The target is preprotein translocase subunit SecD from Pseudomonadota, possibly a single domain of it.

Target sequence: MKASDILPDDVNSTYFAGLNVRKGTVAAFLHNARTWSESTSEEERAKAERDIIESLPALRALGLFDVLAIKDARLCALVNAH

Starting binder, an 89-residue minibinder: SLEERREKVLKKIEELQKKLYKELPKKPKIDFGAEYAKAAKFFSKEELQKMYSQGEFIPAEYIKKLPKKDREELDKLFKEYEKIDKKLN

A model of the two together, with the target as the first chain:
Amino acid sequence: MKASDILPDDVNSTYFAGLNVRKGTVAAFLHNARTWSESTSEEERAKAERDIIESLPALRALGLFDVLAIKDARLCALVNAH
Amino acid sequence: SLEERREKVLKKIEELQKKLYKELPKKPKIDFGAEYAKAAKFFSKEELQKMYSQGEFIPAEYIKKLPKKDREELDKLFKEYEKIDKKLN
């Protein structure tokens, strides 16, 4: 799941798209983390993992990890490796 | 197998974190200090506290305030995970 999947395309193109994108970015990350850890589908887990990794530059640019650490050990290990 | 070894490292990380994070406040006042400067451009403290209350995060300051020995042990385990994971992928 991408942040754009949560937010309408029109919102992503406006001045306020930065605000909505950052909320969608975190929400998509958490959704993908749940899929990655819980899904029985190898395809779903692989896609979720890729989407998590692809979202990391945006999450770091927002400064999220400067202030909030990932609690789950498995997700934390994935994020730290990328 | 490398997969079994990777799982053993993850279990060690989980056990260590459980010990180190034993008593997290339910509603902490998050004092981020200088680390909040970048996040402040995008998130209010109230928004960050709401994200924390969802249970998926802890305040990063808790990690930074851990004893140096414990932080070094976590770092070694995460690096071991990365090394094994690269061999598997």

All structures here are computed, and so is every verdict on whether an edit strengthens, weakens or preserves binding; nothing is measured.

## Design 1: M51I

M51, in the binder's third helix, rests against target V26 and L68. What happens to predicted binding with M51I is that it goes up.

I51 touches the same residues, and binder Y52 now also meets target L68. Isoleucine is branched and less flexible than methionine, so it may fill this hydrophobic site with less loss of freedom. This design becomes the parent, the best so far and the base for further edits.

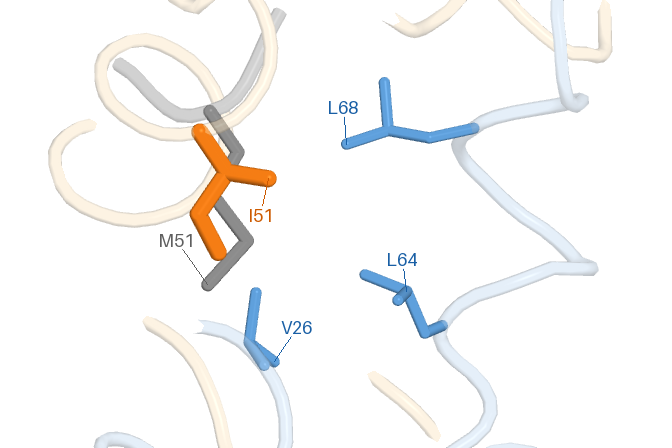
M51I beside target V26, L64 and L68, with the old side chain in gray, the new one in orange and target residues in blue. Here and below, any dashes link polar atoms that lie close in one sampled model; some don't hold up in repeat predictions, and the text doesn't count them.

## Design 2: Q54R

Q54, also in the third helix, only grazes target L30 and R34. Under Q54R, predicted affinity for the target goes down.

R54 forms a salt bridge with target E38, but it also lies against target R34, and repulsion between the arginines may outweigh the gain. In the second helix, binder K38 and A39 lose their contacts around target L62 and G63. The edit is dropped.

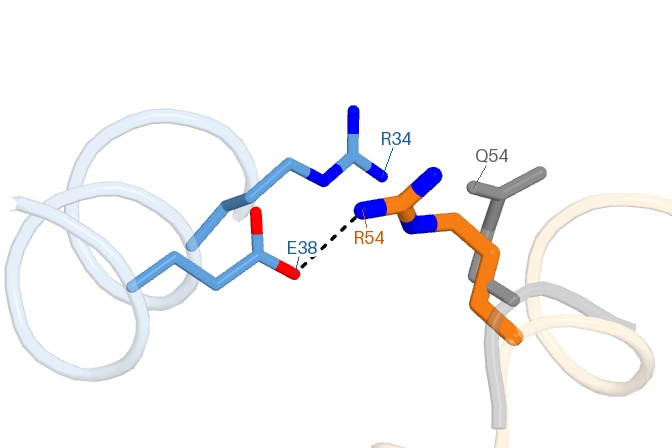
Q54R with target R34 and E38, the old binder laid onto the new pose.

## Design 3: L24Y/A39I

Binder L24 sits in a loop with no steady target contact, while A39, in the second helix, touches target G63. The L24Y/A39I change seems, in the prediction, to hurt badly.

Y24 still makes no steady contact. I39 reaches target L62, L64 and V67, while binder K38 comes away from target L62 and G63. Isoleucine may crowd this spot, or tyrosine may disturb the binder's own fold; the pair cannot separate these explanations. Neither edit is kept.

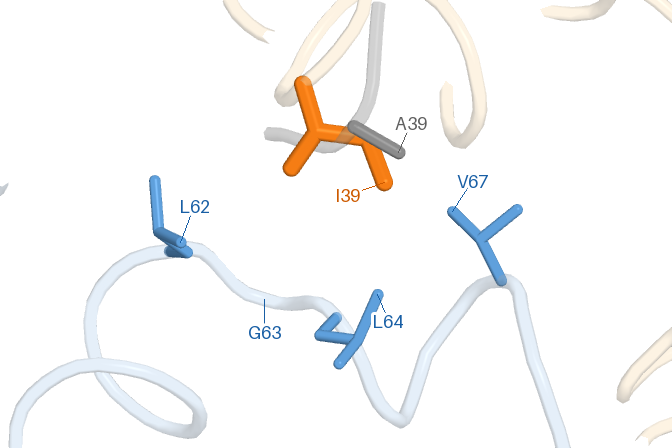
A39I with target L62, G63, L64 and V67, the old binder laid onto the new pose.

## Design 4: Q54I/I58F

Binder Q54 lightly brushes target L30 and R34. I58, in the binder's strand, makes a backbone hydrogen bond with target A69 and leans on target K71. With Q54I/I58F, modelled binding goes down.

I54 hardly reaches R34. F58 keeps the backbone bond and lies against both A69 and K71, but binder K38 and A39 lose their hold around target L62 and G63. The added hydrophobic bulk may shift the binder's seating, though neither edit can be blamed alone. The parent stays.

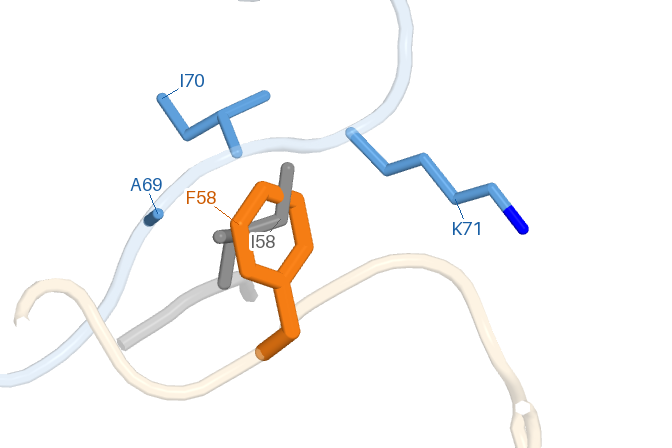
I58F beside target A69, I70 and K71.

## Design 5: F42K

F42, in the binder's second helix, lies against target R22 and L62 and has a hydrogen bond to R22 involving the backbone. Under F42K, computed affinity falls sharply.

K42 retains only L62, and binder K38 and A39 also lose contacts. An aromatic ring can cover both a leucine and the flat end of an arginine. Lysine offers less surface and brings a positive charge toward R22, which probably explains the loss. F42 is retained.

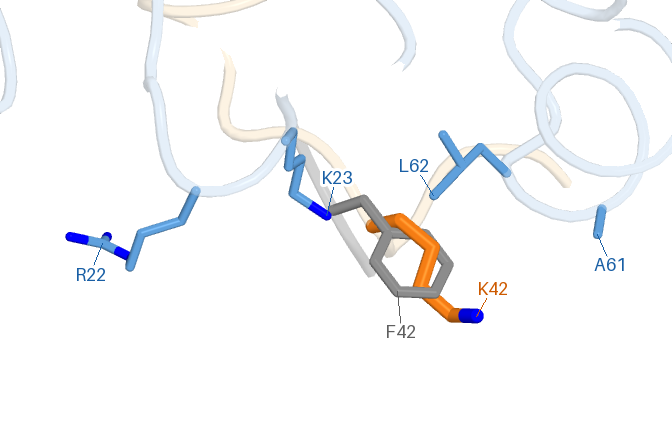
F42K with target R22, K23, A61 and L62.

## Design 6: E56N

E56, in the loop before the binder's strand, touches target L30, forms a salt bridge with target R34 and bonds backbone to backbone with target K71. The E56N change is predicted to hurt.

N56 keeps the K71 bond and adds a backbone bond with target D72, but loses L30 and R34. A shorter, neutral side chain cannot supply the charge pairing, and the extra bond apparently does not make up for it. The edit is dropped.

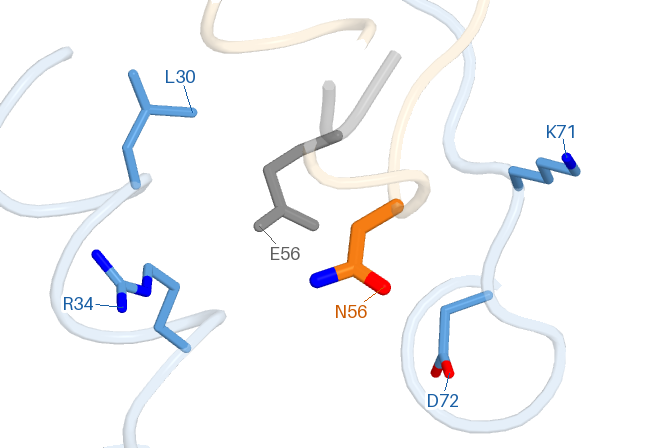
E56N among target L30, R34, K71 and D72.

## Design 7: G55R

G55, in the same binder loop, makes only slight contact with target K71. What happens to predicted binding with G55R is that it drops steeply.

R55 pairs with target E38 while pressing against the like-charged target R34, much as R54 does in design 2. Binder F57 also loses target A69. Repulsion is a likely cause, and the loop may need the backbone angles that glycine allows. The parent is unchanged.

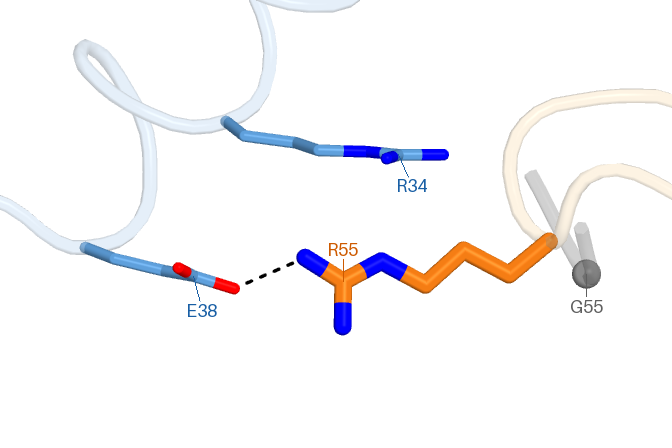
G55R beside target R34 and E38.

## Design 8: F57V/D85N

F57, in the binder's strand, nestles among target F29, L30, L64, L68, A69 and I70. D85, in the fifth helix, just brushes target A81. Under F57V/D85N, modelled affinity goes far down.

V57 reaches only L68 and A69, N85 grazes target A77, and binder E7 loses its salt bridge with target R74. The vacated hydrophobic pocket is the natural suspect, although this pair alone cannot establish that. Both edits are discarded.

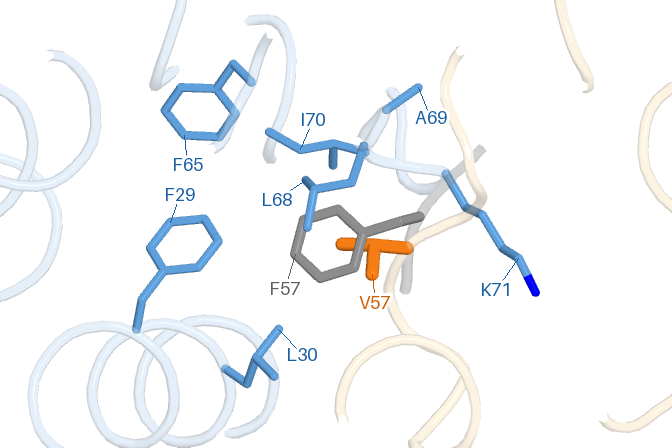
F57V with target F29, L30, F65 and L68 through K71.

## Design 9: Q17E/K64R

Q17, in the binder's first helix, touches target A73, while K64, in the fourth, has no lasting contact. The Q17E/K64R change seems to hurt predicted binding severely.

The binder can no longer be placed reliably on the target, so contacts cannot explain the result. A new negative charge near target D72 might be unfavorable, but that is conjecture, and K64R may contribute. Neither edit goes forward.

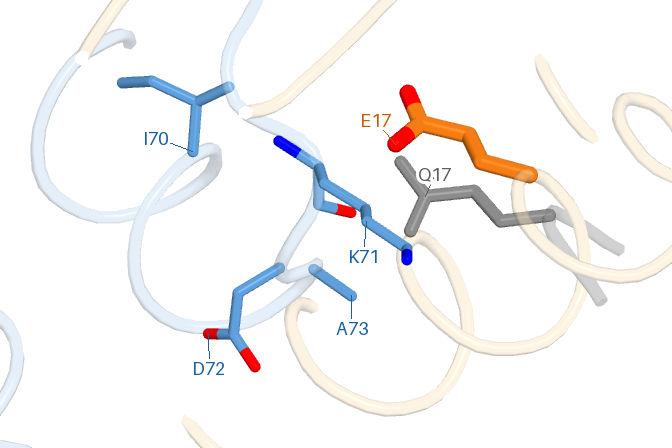
Q17E near target I70, K71, D72 and A73, the variant laid onto the earlier design's pose.

## Design 10: A39L/I58V

Binder A39 touches target G63, and binder I58 bonds to the backbone of target A69 while resting on target K71. With A39L/I58V, predicted binding stays about where it is.

V58 preserves both interactions, as suits another strand-friendly, branched residue. L39 reaches target L62, L64 and V67, while binder F43 and L48 give up contacts with L62 and V67, respectively, perhaps an even trade. I39 reaches the same residues in design 3, so size at 39 alone is unlikely to explain that loss. The parent stays.

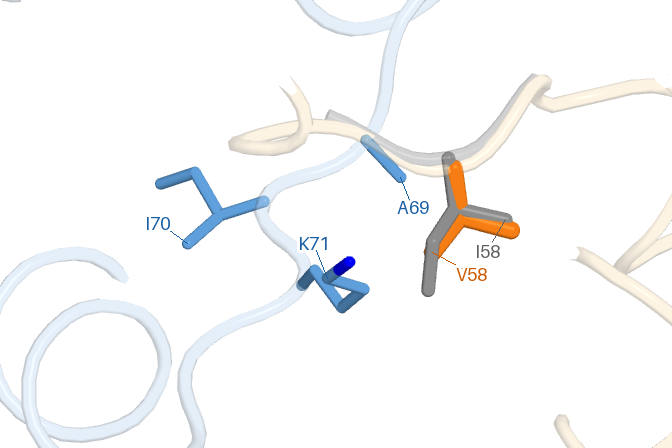
I58V beside target A69, I70 and K71.

## Design 11: E14W

E14, in the binder's first helix, touches target A73 and forms a salt bridge with target R74. Under E14W, affinity is expected to go down.

W14 keeps A73 but loses the salt bridge. Binder F78 picks up target N80, yet the added contact and the large ring apparently cannot replace the charge pair. E14 is retained.

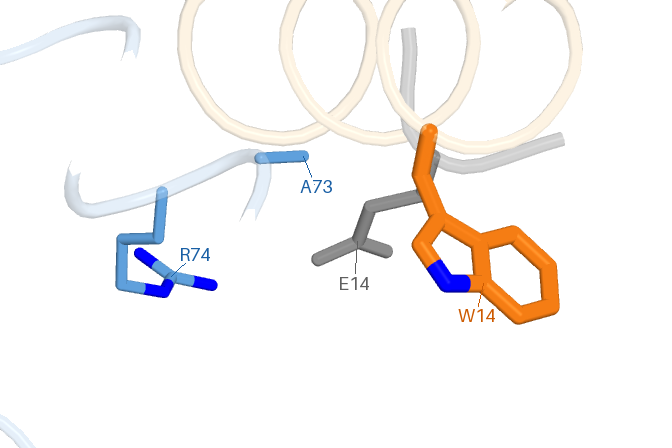
E14W beside target A73 and R74.

## Design 12: F57H

Binder F57 occupies the hydrophobic pocket bounded by target F29, L30, L64, L68, A69 and I70. The F57H change is computed to hurt greatly.

The prediction no longer settles on a trustworthy arrangement of the chains, so there are no new contacts to read. Histidine is aromatic but smaller and more polar, and its nitrogens would probably lack hydrogen-bond partners here. The edit is dropped.

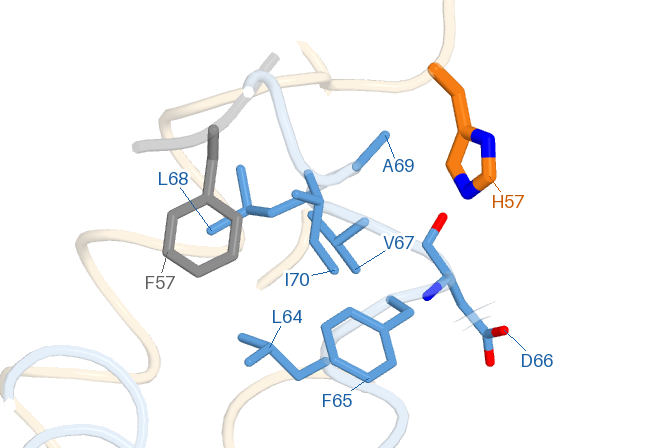
F57H with target L64 through I70, the variant laid onto the earlier design's pose.

## Design 13: E7W/Y81L

E7, in the binder's first helix, forms a salt bridge with target R74, and Y81, in the fifth, rests on target A77. What happens to modelled binding with E7W/Y81L is that it falls a long way.

W7 finds no steady partner, while L81 still touches A77. The lost charge pair, the smaller side chain at 81, or both could be responsible. The parent keeps E7 and Y81.

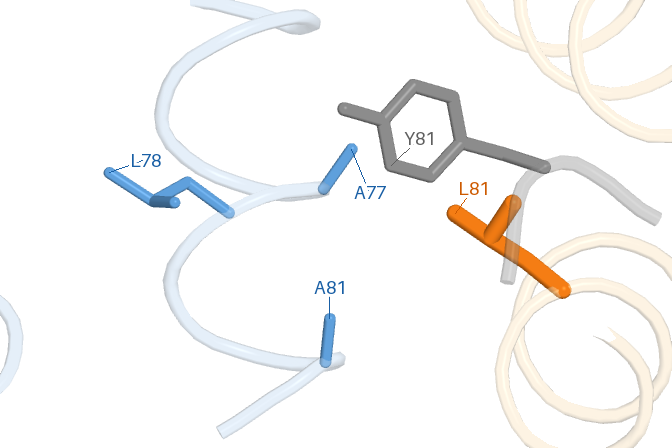
Y81L beside target A77, L78 and A81.

## Design 14: E56Y

Binder E56 contributes its contact with target L30, its salt bridge with target R34 and its backbone bond with target K71. Under E56Y, predicted affinity goes down.

Y56 lies against target S37, E38 and D72, hydrogen-bonds to E38 and has backbone bonds with K71 and D72. Like N56, however, it gives up L30 and R34, and binder K38 and A39 again lose contacts. These shared losses suggest that glutamate's interactions matter more than the new ones. E56 stays.

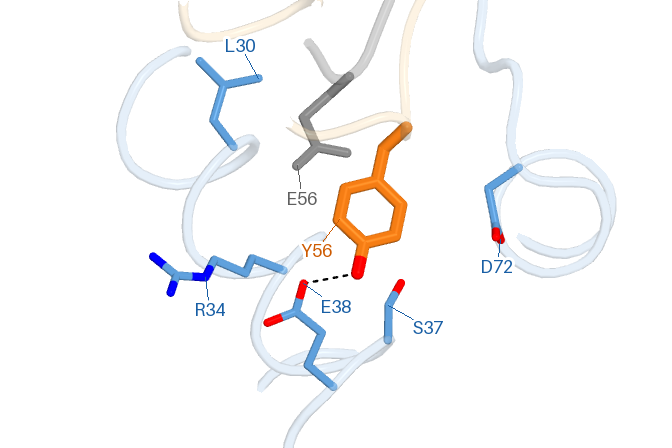
E56Y among target L30, R34, S37, E38 and D72.

## Design 15: F57V

This design repeats one edit from design 8, replacing the binder ring that spans target F29, L30, L64, L68, A69 and I70. On its own, the F57V change seems to do heavy damage to predicted binding.

V57 again touches only L68 and A69, so a large loss does not require D85N. Read alongside histidine, valine suggests that the pocket needs both size and nonpolar character. F57 is retained.

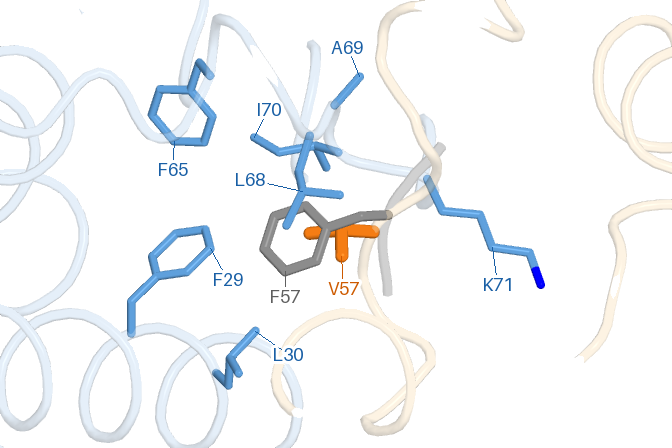
F57V with target F29, L30, F65 and L68 through K71.

## Design 16: E7Q/D85E

Binder E7 pairs with target R74, and binder D85 only skims target A81. With E7Q/D85E, computed binding stays roughly level.

Q7 replaces the salt bridge with a hydrogen bond to R74, and the longer E85 settles against A81. A neutral polar partner may be enough at position 7, unless the two edits offset each other. With no clear gain, the parent stays.

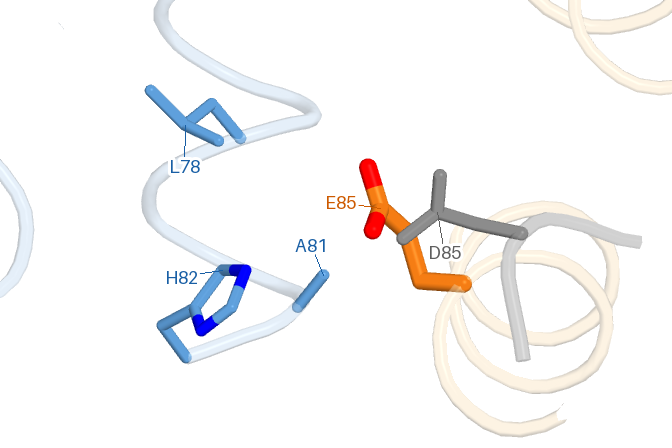
D85E beside target L78, A81 and H82.

## Design 17: I30W/A60I

I30, in a binder loop, grazes target V67. A60, in the binder's fourth helix, touches V67 and shares a backbone hydrogen bond with it. Under I30W/A60I, predicted affinity goes up.

W30 lies against target L68. I60 keeps the backbone bond and extends across target V67, L68 and A69. Elsewhere, binder Q17 trades its contact with target A73 for a hydrogen bond to the backbone of target K71. Fuller burial of the hydrophobic patch around L68 is the likely benefit, though the credit belongs to the pair. This design becomes the parent.

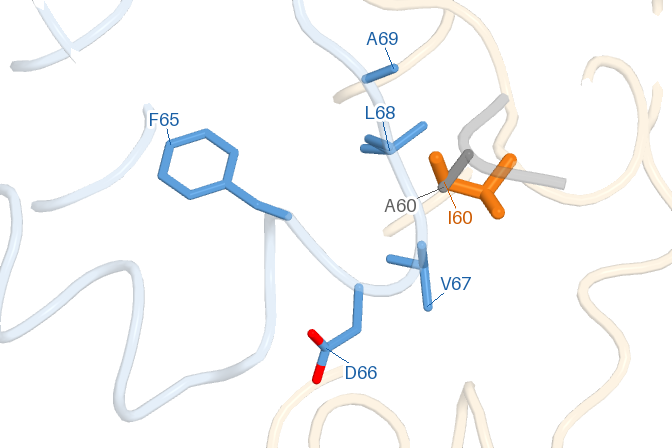
A60I beside target F65 through A69.

## Design 18: F78K

F78, in the binder's fifth helix, rests on target A73 and C76. The F78K change seems to do little or nothing to modelled binding.

K78 only brushes C76, while binder Y52 regains a contact with target L68 that the parent had lost. The ring at 78 probably covers a peripheral surface that contributes little, in contrast to those at 42 and 57. The edit is not carried forward.

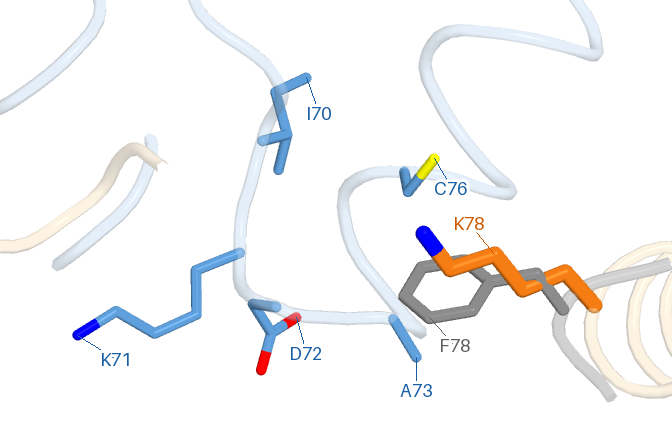
F78K near target I70 through A73 and C76.

## Design 19: Y52F/F57H

Y52, in the binder's third helix, lightly touches target L68, and binder F57 sits against target F29, L30, L68, A69 and I70. What happens to predicted binding with Y52F/F57H is that it plunges.

The binder's placement is too uncertain for contacts to be assigned. F57H alone does the same to the earlier parent, so it is the probable cause, and the effect of Y52F remains unknown. Both edits are dropped.

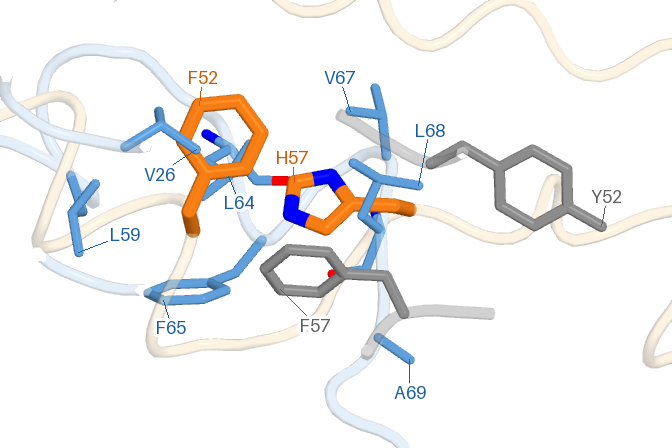
Y52F/F57H with target V26, L59, L64, F65, V67, L68 and A69, the variant laid onto the earlier design's pose.

## What the predictions favor

The best overall is design 17, which carries I30W/M51I/A60I. Its interface is modelled with confidence, and it is predicted to bind far better than the starting binder.

Final sequence: SLEERREKVLKKIEELQKKLYKELPKKPKWDFGAEYAKAAKFFSKEELQKIYSQGEFIPIEYIKKLPKKDREELDKLFKEYEKIDKKLN

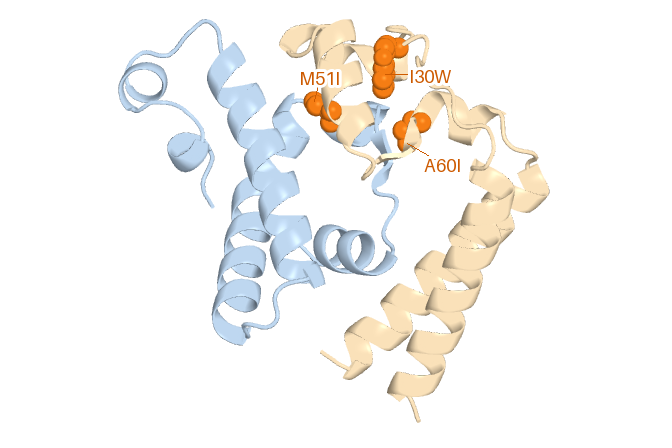
The whole final complex, with the target in pale blue, the binder in pale orange and the side chains that differ from the start as orange spheres.

The predictions favor close hydrophobic coverage of target V26, L30 and V67 through I70. Binder position 57 needs a large nonpolar ring, and position 42 favors phenylalanine against target R22 and L62. Around target L68, isoleucine is favored at 51, as is the combination of tryptophan at 30 and isoleucine at 60. Binder residues 56, 58 and 60 fasten this region through backbone hydrogen bonds with target K71, A69 and V67.

At the polar edges, the predictions favor glutamate at binder 56, facing target R34, and glycine at 55. Glutamate also beats tryptophan at 14, although its salt bridge with target R74 is not a steady feature of the final model. There appears to be more latitude at 78, and in the pairs A39L/I58V and E7Q/D85E.

The things to avoid, by these predictions, are a small or polar side chain at binder 57, lysine at 42, arginine at 54 or 55 beside target R34, and new contacts bought at the cost of the salt bridge at 56.